Nanobody variants against a NIPSNAP domain-containing protein

Target, a NIPSNAP domain-containing protein: MITCHLKYVIDPYQLPAFEAYGKLWIDLVNRMGGVHHGYFLPSEGANNIAYALFSFESLAAYEQYRTASQTDPECIAAFALAEQQRFILSYERSFLRPMLG

Starting nanobody binder, numbered sequentially along its chain: EVQLVESGGGLVQPGRSLTLSCAASGFTLNDYFLGWYRQAPGKQRELVAAIVYDFNYYADSVKGRFTISRDNAKNSIYLQMNSLRPEDTALYYCAAKQGKSRDYYWGQGTQVTVSS

The two are predicted to dock like this:
Amino acid sequence: MITCHLKYVIDPYQLPAFEAYGKLWIDLVNRMGGVHHGYFLPSEGANNIAYALFSFESLAAYEQYRTASQTDPECIAAFALAEQQRFILSYERSFLRPMLG
Amino acid sequence: EVQLVESGGGLVQPGRSLTLSCAASGFTLNDYFLGWYRQAPGKQRELVAAIVYDFNYYADSVKGRFTISRDNAKNSIYLQMNSLRPEDTALYYCAAKQGKSRDYYWGQGTQVTVSS
């Protein structure tokens, strides 16, 4: 099992757009073979840093998910929302081995 | 009984406008994904416009010409299509995602033909 960790630098004045984006991806990852662990939004401290975590059985499964997402209409709309609204300024993606208990 | 029913299609000349309507019955339209799709003969069905929570998505081919909207009191969504082109000719479907389910409700479609 492999976990994708995303650190987002977001526009703090567009948090509602980022929240809508996150809600979509929780459902999309879960229906496309992954397990989404959630989005973690600014609360105390920096007002523009958010995180997301989700897991797949392997990097091969993750690659299949990425390929499928390029033709899935909901994924396309989610990508376009981020591109059009520009609420994500940058991100860092890492793949980690999970130790959940 | 759950239904989505499209209306407002027809034959129009290039440069003209049409408004498509989609009325839902048997369920309430949700607020997280409502879409208009189209399928031209021999092509794959494509998403044209969608309401995604409080935001609107438009395909690049229709951006600036088409406008999606909803009327919650009428449990309906609309597609205003301006400056129609022959390449907009297609069968237009509305779709609504049922909550967090993988299931969509689909309409039967309404034909839009843009021709001289």

All structures and binding outcomes here are computed predictions, with no experiment behind them.

Candidate 1. With p.Tyr32Asp in CDR1, the binder is predicted to engage the target less strongly than the starting design, our incumbent. Tyr32 only grazes target Leu24 and Asp27. The variant has no reliable pose, but a carboxylate plausibly sits poorly beside a leucine and another acid.

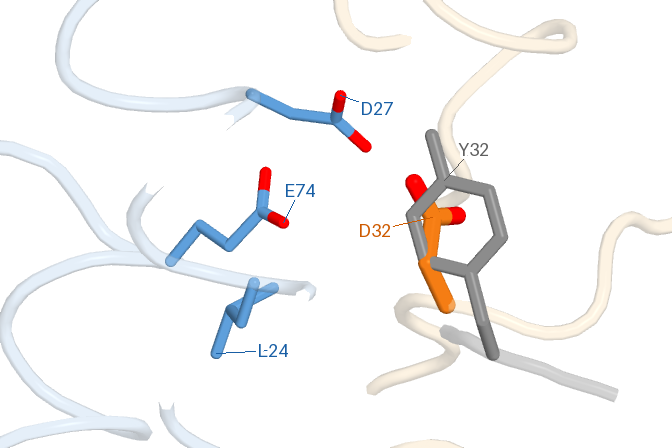
Binder p.Tyr32Asp near target Leu24, Asp27 and Glu74, with the old side chain gray, the new one orange and target residues blue. Only one of the repeated predictions is pictured each time, with dashes for its possible hydrogen bonds; only those that persist from model to model count as bonds in the text.

Candidate 2. The CDR2 variant p.Val52Trp with p.Phe55Trp is expected to lose affinity. Val52 rests on target Leu24, while Phe55 spans target Pro16, Ala17, Ala20, Leu81 and Gln85. Two indoles may overcrowd this helical surface, although their placement is uncertain.

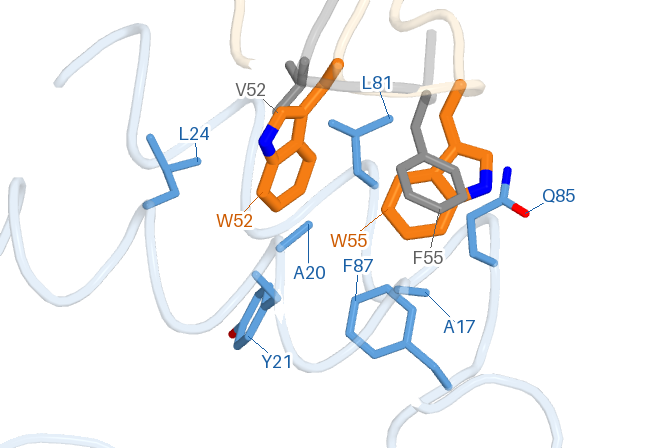
Binder p.Val52Trp and p.Phe55Trp near target Ala17, Ala20, Leu24 and Leu81.

Candidate 3. In CDR3, p.Arg102Lys makes little predicted difference to complex formation, and the incumbent stays. Arginine lies against target Arg31 and hydrogen-bonds to its backbone. Lysine keeps only the packing, suggesting that this bond contributes little.

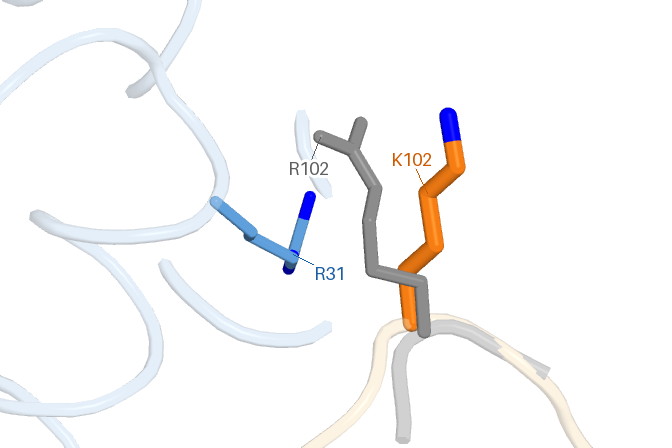
Binder p.Arg102Lys beside target Arg31.

Candidate 4. For p.Tyr53Ala with p.Phe55Val, modelling gives greatly impaired binding. Tyr53 covers target Ala20 and Lys23, next to the patch under binder Phe55. No dependable complex emerges, but shrinking both CDR2 rings probably sacrifices much buried nonpolar surface.

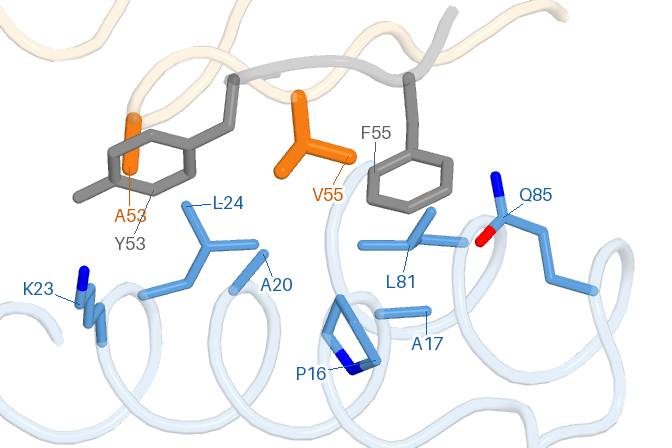
Binder p.Tyr53Ala and p.Phe55Val near target Ala17, Ala20, Lys23 and Leu81.

Candidate 5. With p.Tyr53Glu and p.Arg102Tyr, predicted affinity is far lower than the incumbent's. The pair removes the ring on target Ala20 and Lys23 and the arginine that bonds to target Arg31. Neither replacement can be placed reliably, and their effects cannot be separated.

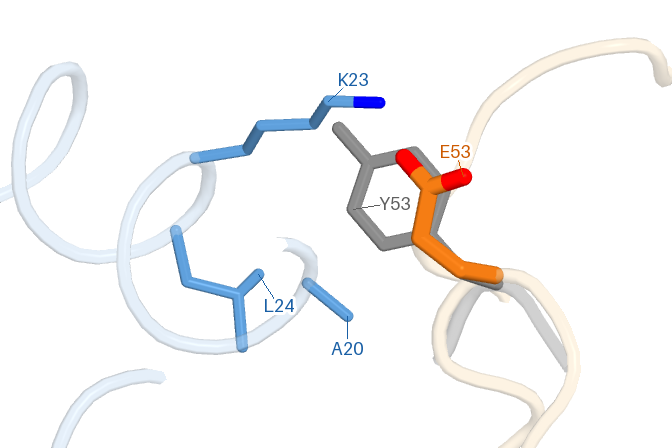
Binder p.Tyr53Glu near target Ala20, Lys23 and Leu24.

Candidate 6. The variant p.Tyr32Thr with p.Tyr53Thr is modelled to engage the target less strongly than the incumbent. Its pose is unresolved. Threonine keeps a hydroxyl but may be too short to reach target Ala20 and Lys23 as Tyr53 does, or to brush target Leu24 like Tyr32.

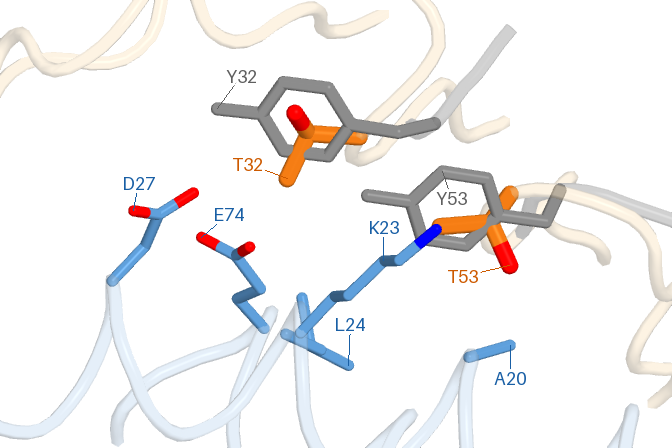
Binder p.Tyr32Thr and p.Tyr53Thr near target Ala20, Lys23, Leu24 and Asp27.

Candidate 7. The CDR1 variant p.Phe33Lys is expected to lose a great deal of affinity. Phe33 lies on target Glu74 and Ala77. Lysine could in principle pair with the glutamate, yet no credible pose results, so nonpolar coverage seems to matter more here than complementary charge.

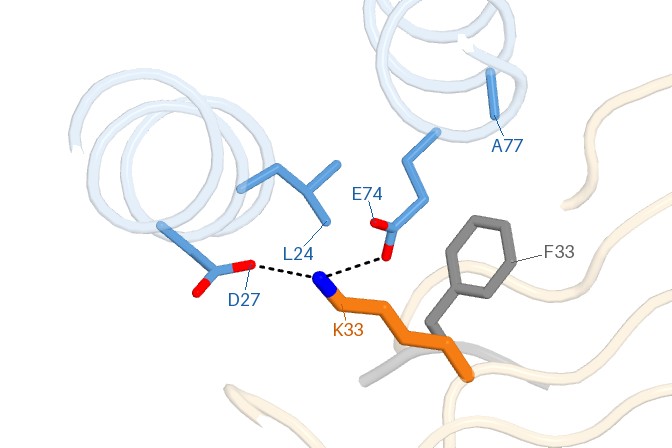
Binder p.Phe33Lys near target Leu24, Asp27, Glu74 and Ala77.

Candidate 8. Combining p.Phe33Ile with p.Lys97Ile in CDR3 brings a predicted loss in complex formation. Ile33 keeps target Glu74 but trades Ala77 for Leu24. Ile97 meets target Pro73 and Glu74, removing both a salt bridge to Glu74 and a positive charge near Arg31. Contacts also shift elsewhere, with binder Phe55 leaving target Gln85, so no single cause stands out.

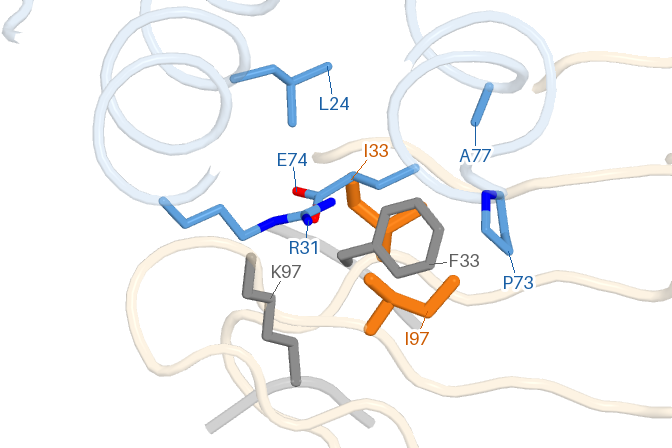
Binder p.Phe33Ile and p.Lys97Ile near target Leu24, Arg31, Pro73, Glu74 and Ala77.

Candidate 9. For p.Phe33Gln with p.Lys97His, the prediction is severely impaired binding. The new geometry is uncertain. A polar amide probably cannot replace the ring on target Glu74 and Ala77, and a mostly neutral histidine is unlikely to keep the salt bridge to Glu74.

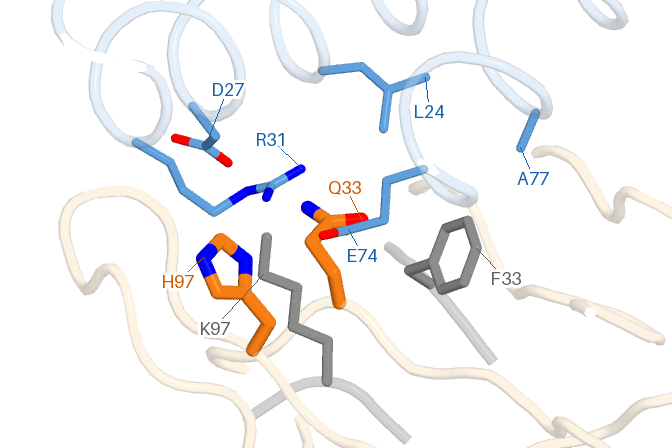
Binder p.Phe33Gln and p.Lys97His near target Arg31, Glu74 and Ala77.

Candidate 10. With p.Tyr53Ile and p.Tyr104Glu, computed affinity is lower than the incumbent's. Tyr104 in CDR3 touches and hydrogen-bonds to target Glu74, which might repel a glutamate. Isoleucine may also cover target Ala20 and Lys23 less well than a ring. Without a trustworthy pose, both readings remain tentative.

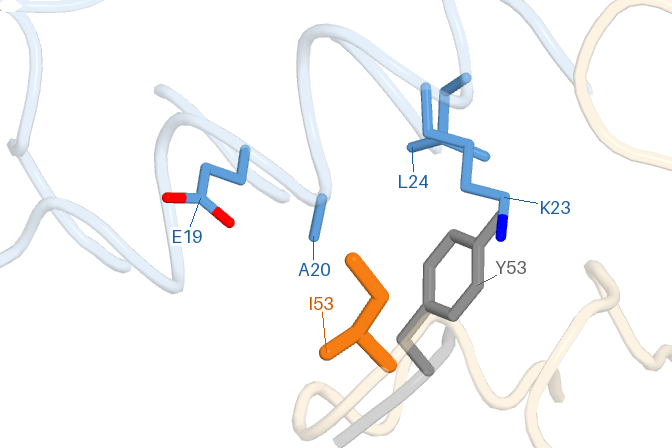
Binder p.Tyr53Ile near target Glu19, Ala20, Lys23 and Leu24.

Candidate 11. The variant p.Tyr57Leu with p.Ser101Gly is predicted to engage the target far more strongly, and becomes the incumbent. In CDR2, Tyr57 sits on target Ala77 and Ala80, whereas leucine fits against Ala80, Leu81 and Gln84. In CDR3, Ser101 has no steady partner, whereas the glycine backbone hydrogen-bonds to target Asp27. Binder Tyr37 also gains a bond to the target Pro73 backbone, and the binder Tyr58 backbone one to target Gln84, although binder Leu47 and Arg102 lose packing. A closer fit to the helix and a more pliable loop may both contribute.

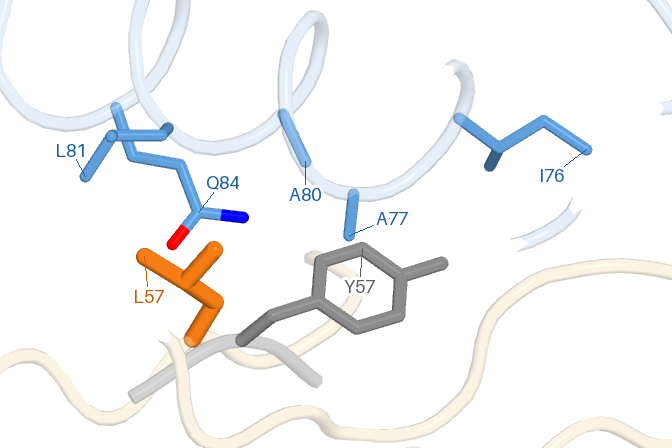
Binder p.Tyr57Leu near target Ala77, Ala80, Leu81 and Gln84.

Candidate 12. Adding p.Tyr53Glu and p.Tyr104Gln to the new incumbent is expected to cost affinity. Glu53 keeps target Ala20 and forms a salt bridge with Lys23, but loses Leu24. Tyr104 now lies against target Arg31, Asp72 and Pro73, whereas glutamine merely skims Glu74. The new charge pair apparently cannot repay the lost packing.

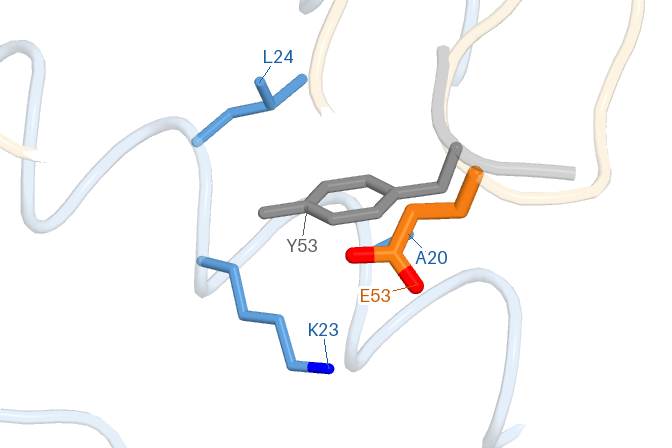
Binder p.Tyr53Glu beside target Ala20, Lys23 and Leu24.

Candidate 13. For p.Phe33Tyr with p.Ala59Ile, the computed consequence is a loss in complex formation. Tyr33 covers target Pro73, Glu74 and Ala77 just as phenylalanine does, and position 59 in CDR2 gives up only a faint touch on target Gln84. Binder Tyr104 even gains a hydrogen bond, so the contacts leave this result unexplained.

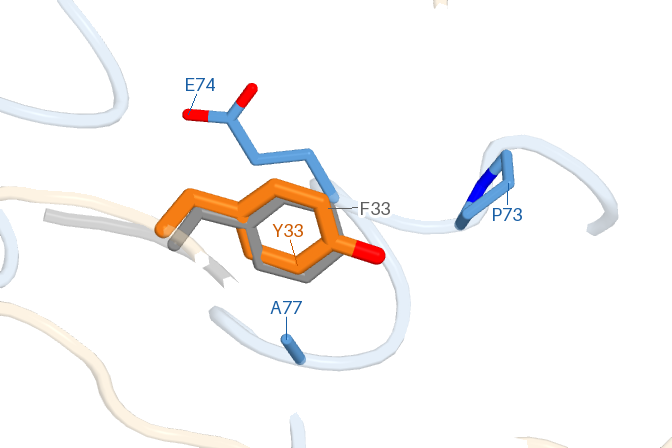
Binder p.Phe33Tyr near target Pro73, Glu74 and Ala77.

Candidate 14. Modelling p.Phe33Asn with p.Tyr104Asp gives greatly impaired binding. Both rings on target Pro73 disappear: Asn33 scarcely reaches target Leu24, and Asp104 puts negative charge beside target Glu74. Binder Lys97 and Gly101 also lose their links to target Asp27. Lost packing and repulsion probably compound each other.

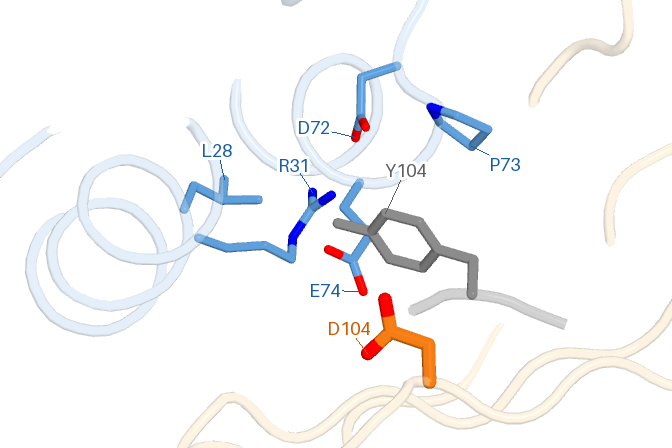
Binder p.Tyr104Asp near target Arg31, Asp72, Pro73 and Glu74.

Candidate 15. With p.Gly101Leu and p.Tyr104Gln, predicted affinity is similar to the incumbent's, and neither mutation is kept. Leu101 exchanges the backbone bond to target Asp27 for contact with Asn30. Gln104 stays on target Pro73 and hydrogen-bonds to Asp72, while the salt bridge to target Asp27 passes from binder Lys97 to Lys100. These trades appear to balance.

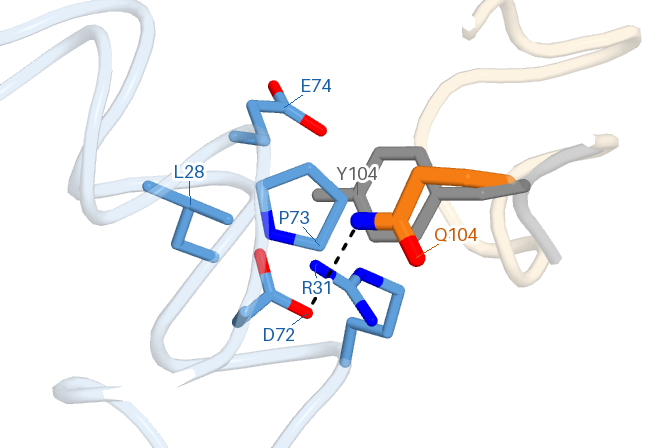
Binder p.Tyr104Gln near target Arg31, Asp72, Pro73 and Glu74.

Candidate 16. The CDR3 variant p.Lys100His with p.Arg102Trp is modelled to engage the target less strongly than the incumbent. His100 hydrogen-bonds to target Asp27, where lysine rests, and Trp102 covers target Asn30 and Arg31, the latter only grazed by arginine. These gains may be outweighed by the reduced positive charge or by binder Gly101 losing its bond to target Asp27.

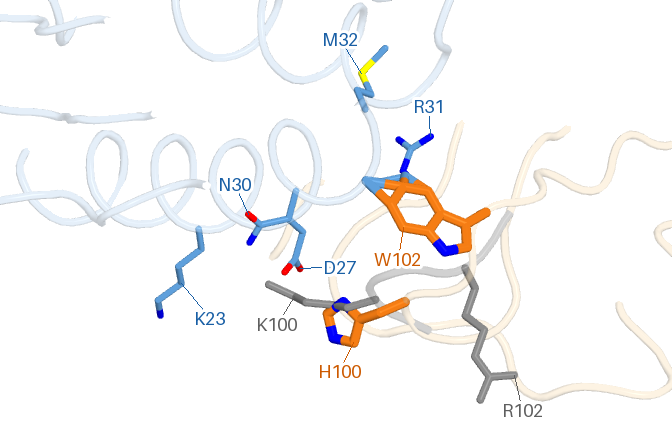
Binder p.Lys100His and p.Arg102Trp near target Asp27, Asn30 and Arg31.

Candidate 17. The p.Lys97Ala variant is expected to gain affinity, and becomes the incumbent. Lys97 forms salt bridges with target Asp27 and Glu74 but sits close to the positive Arg31. Alanine hardly reaches Glu74, and binder Gly101 loses its backbone bond too. Repulsion and the cost of stripping water from lysine plausibly exceed what its salt bridges return.

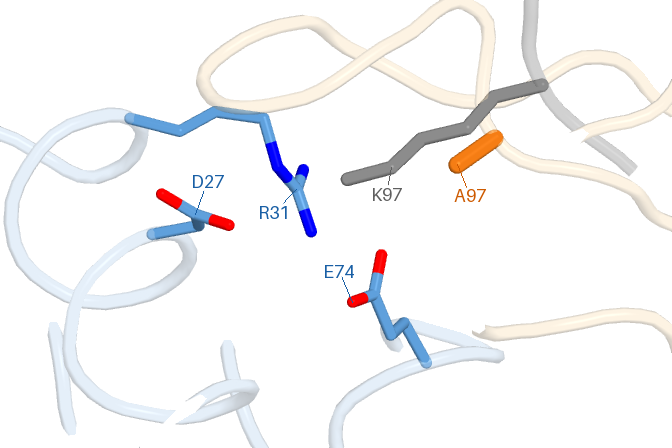
Binder p.Lys97Ala near target Asp27, Arg31 and Glu74.

Candidate 18. Pairing p.Phe55Tyr with p.Tyr104Ala brings a predicted gain in complex formation, and both are kept. Tyr55 releases target Pro16 and Ala20, retains Ala17, Leu81 and Gln85, and hydrogen-bonds to the Ala17 backbone. Ala104 leaves target Asp72 but stays on Pro73. Binder Tyr37 now reaches target Ile76, and binder Gly101 regains its bond to target Asp27. The added hydroxyl, the room freed at 104, or both may be responsible.

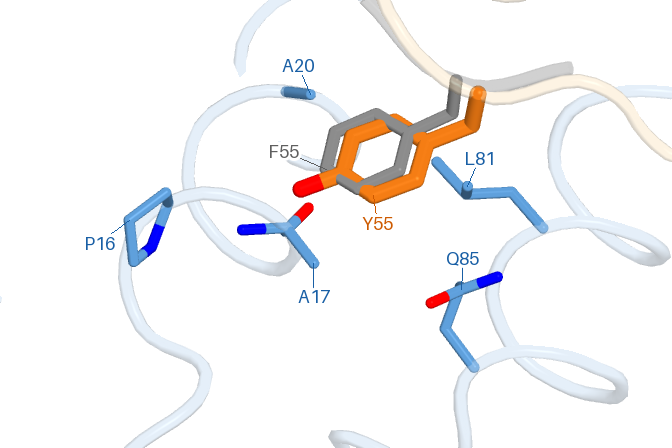
Binder p.Phe55Tyr near target Pro16, Ala17, Ala20, Leu81 and Gln85.

The best design overall is candidate 18, predicted to bind far better than the start. It carries p.Phe55Tyr, p.Tyr57Leu, p.Lys97Ala, p.Ser101Gly and p.Tyr104Ala.

Final sequence: EVQLVESGGGLVQPGRSLTLSCAASGFTLNDYFLGWYRQAPGKQRELVAAIVYDYNLYADSVKGRFTISRDNAKNSIYLQMNSLRPEDTALYYCAAAQGKGRDAYWGQGTQVTVSS

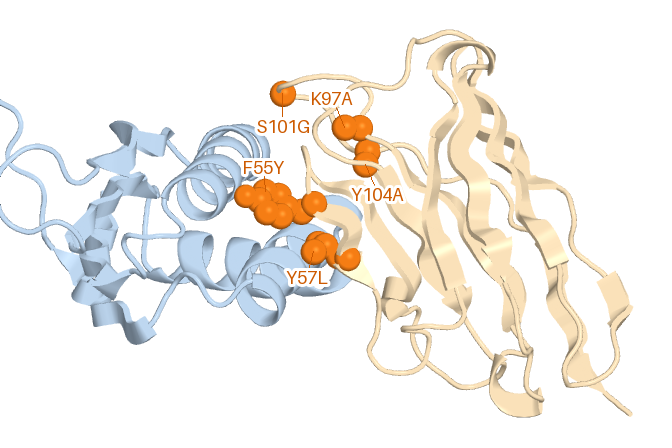
The final complex, with the target pale blue, the binder pale orange and side chains that differ from the start as orange spheres.

Against this target, the predictions favor nonpolar coverage of the helices, edged with hydrogen bonds involving backbone. Binder position 33 does best as phenylalanine over target Pro73, Glu74 and Ala77, with binder framework residues Tyr37 and Trp106 also on that proline. In CDR2, they favor Val52 and an aromatic Tyr53 over target Ala20, Lys23 and Leu24, an aromatic 55 between target Ala17 and Leu81, and Leu57 along target Ala80, Leu81 and Gln84.

In CDR3, they favor a small, neutral residue at 97, Lys100 and Gly101 beside target Asp27, and an uncharged 104 on target Pro73, which need not be aromatic. Of the retained mutations, only p.Lys97Ala is tested alone, so the others are supported as pairs. The predictions disfavor variants with polar replacements at binder 33, loss of the ring at 53, paired tryptophans at 52 and 55, or acids at 32 and 104, near the target's own carboxylates.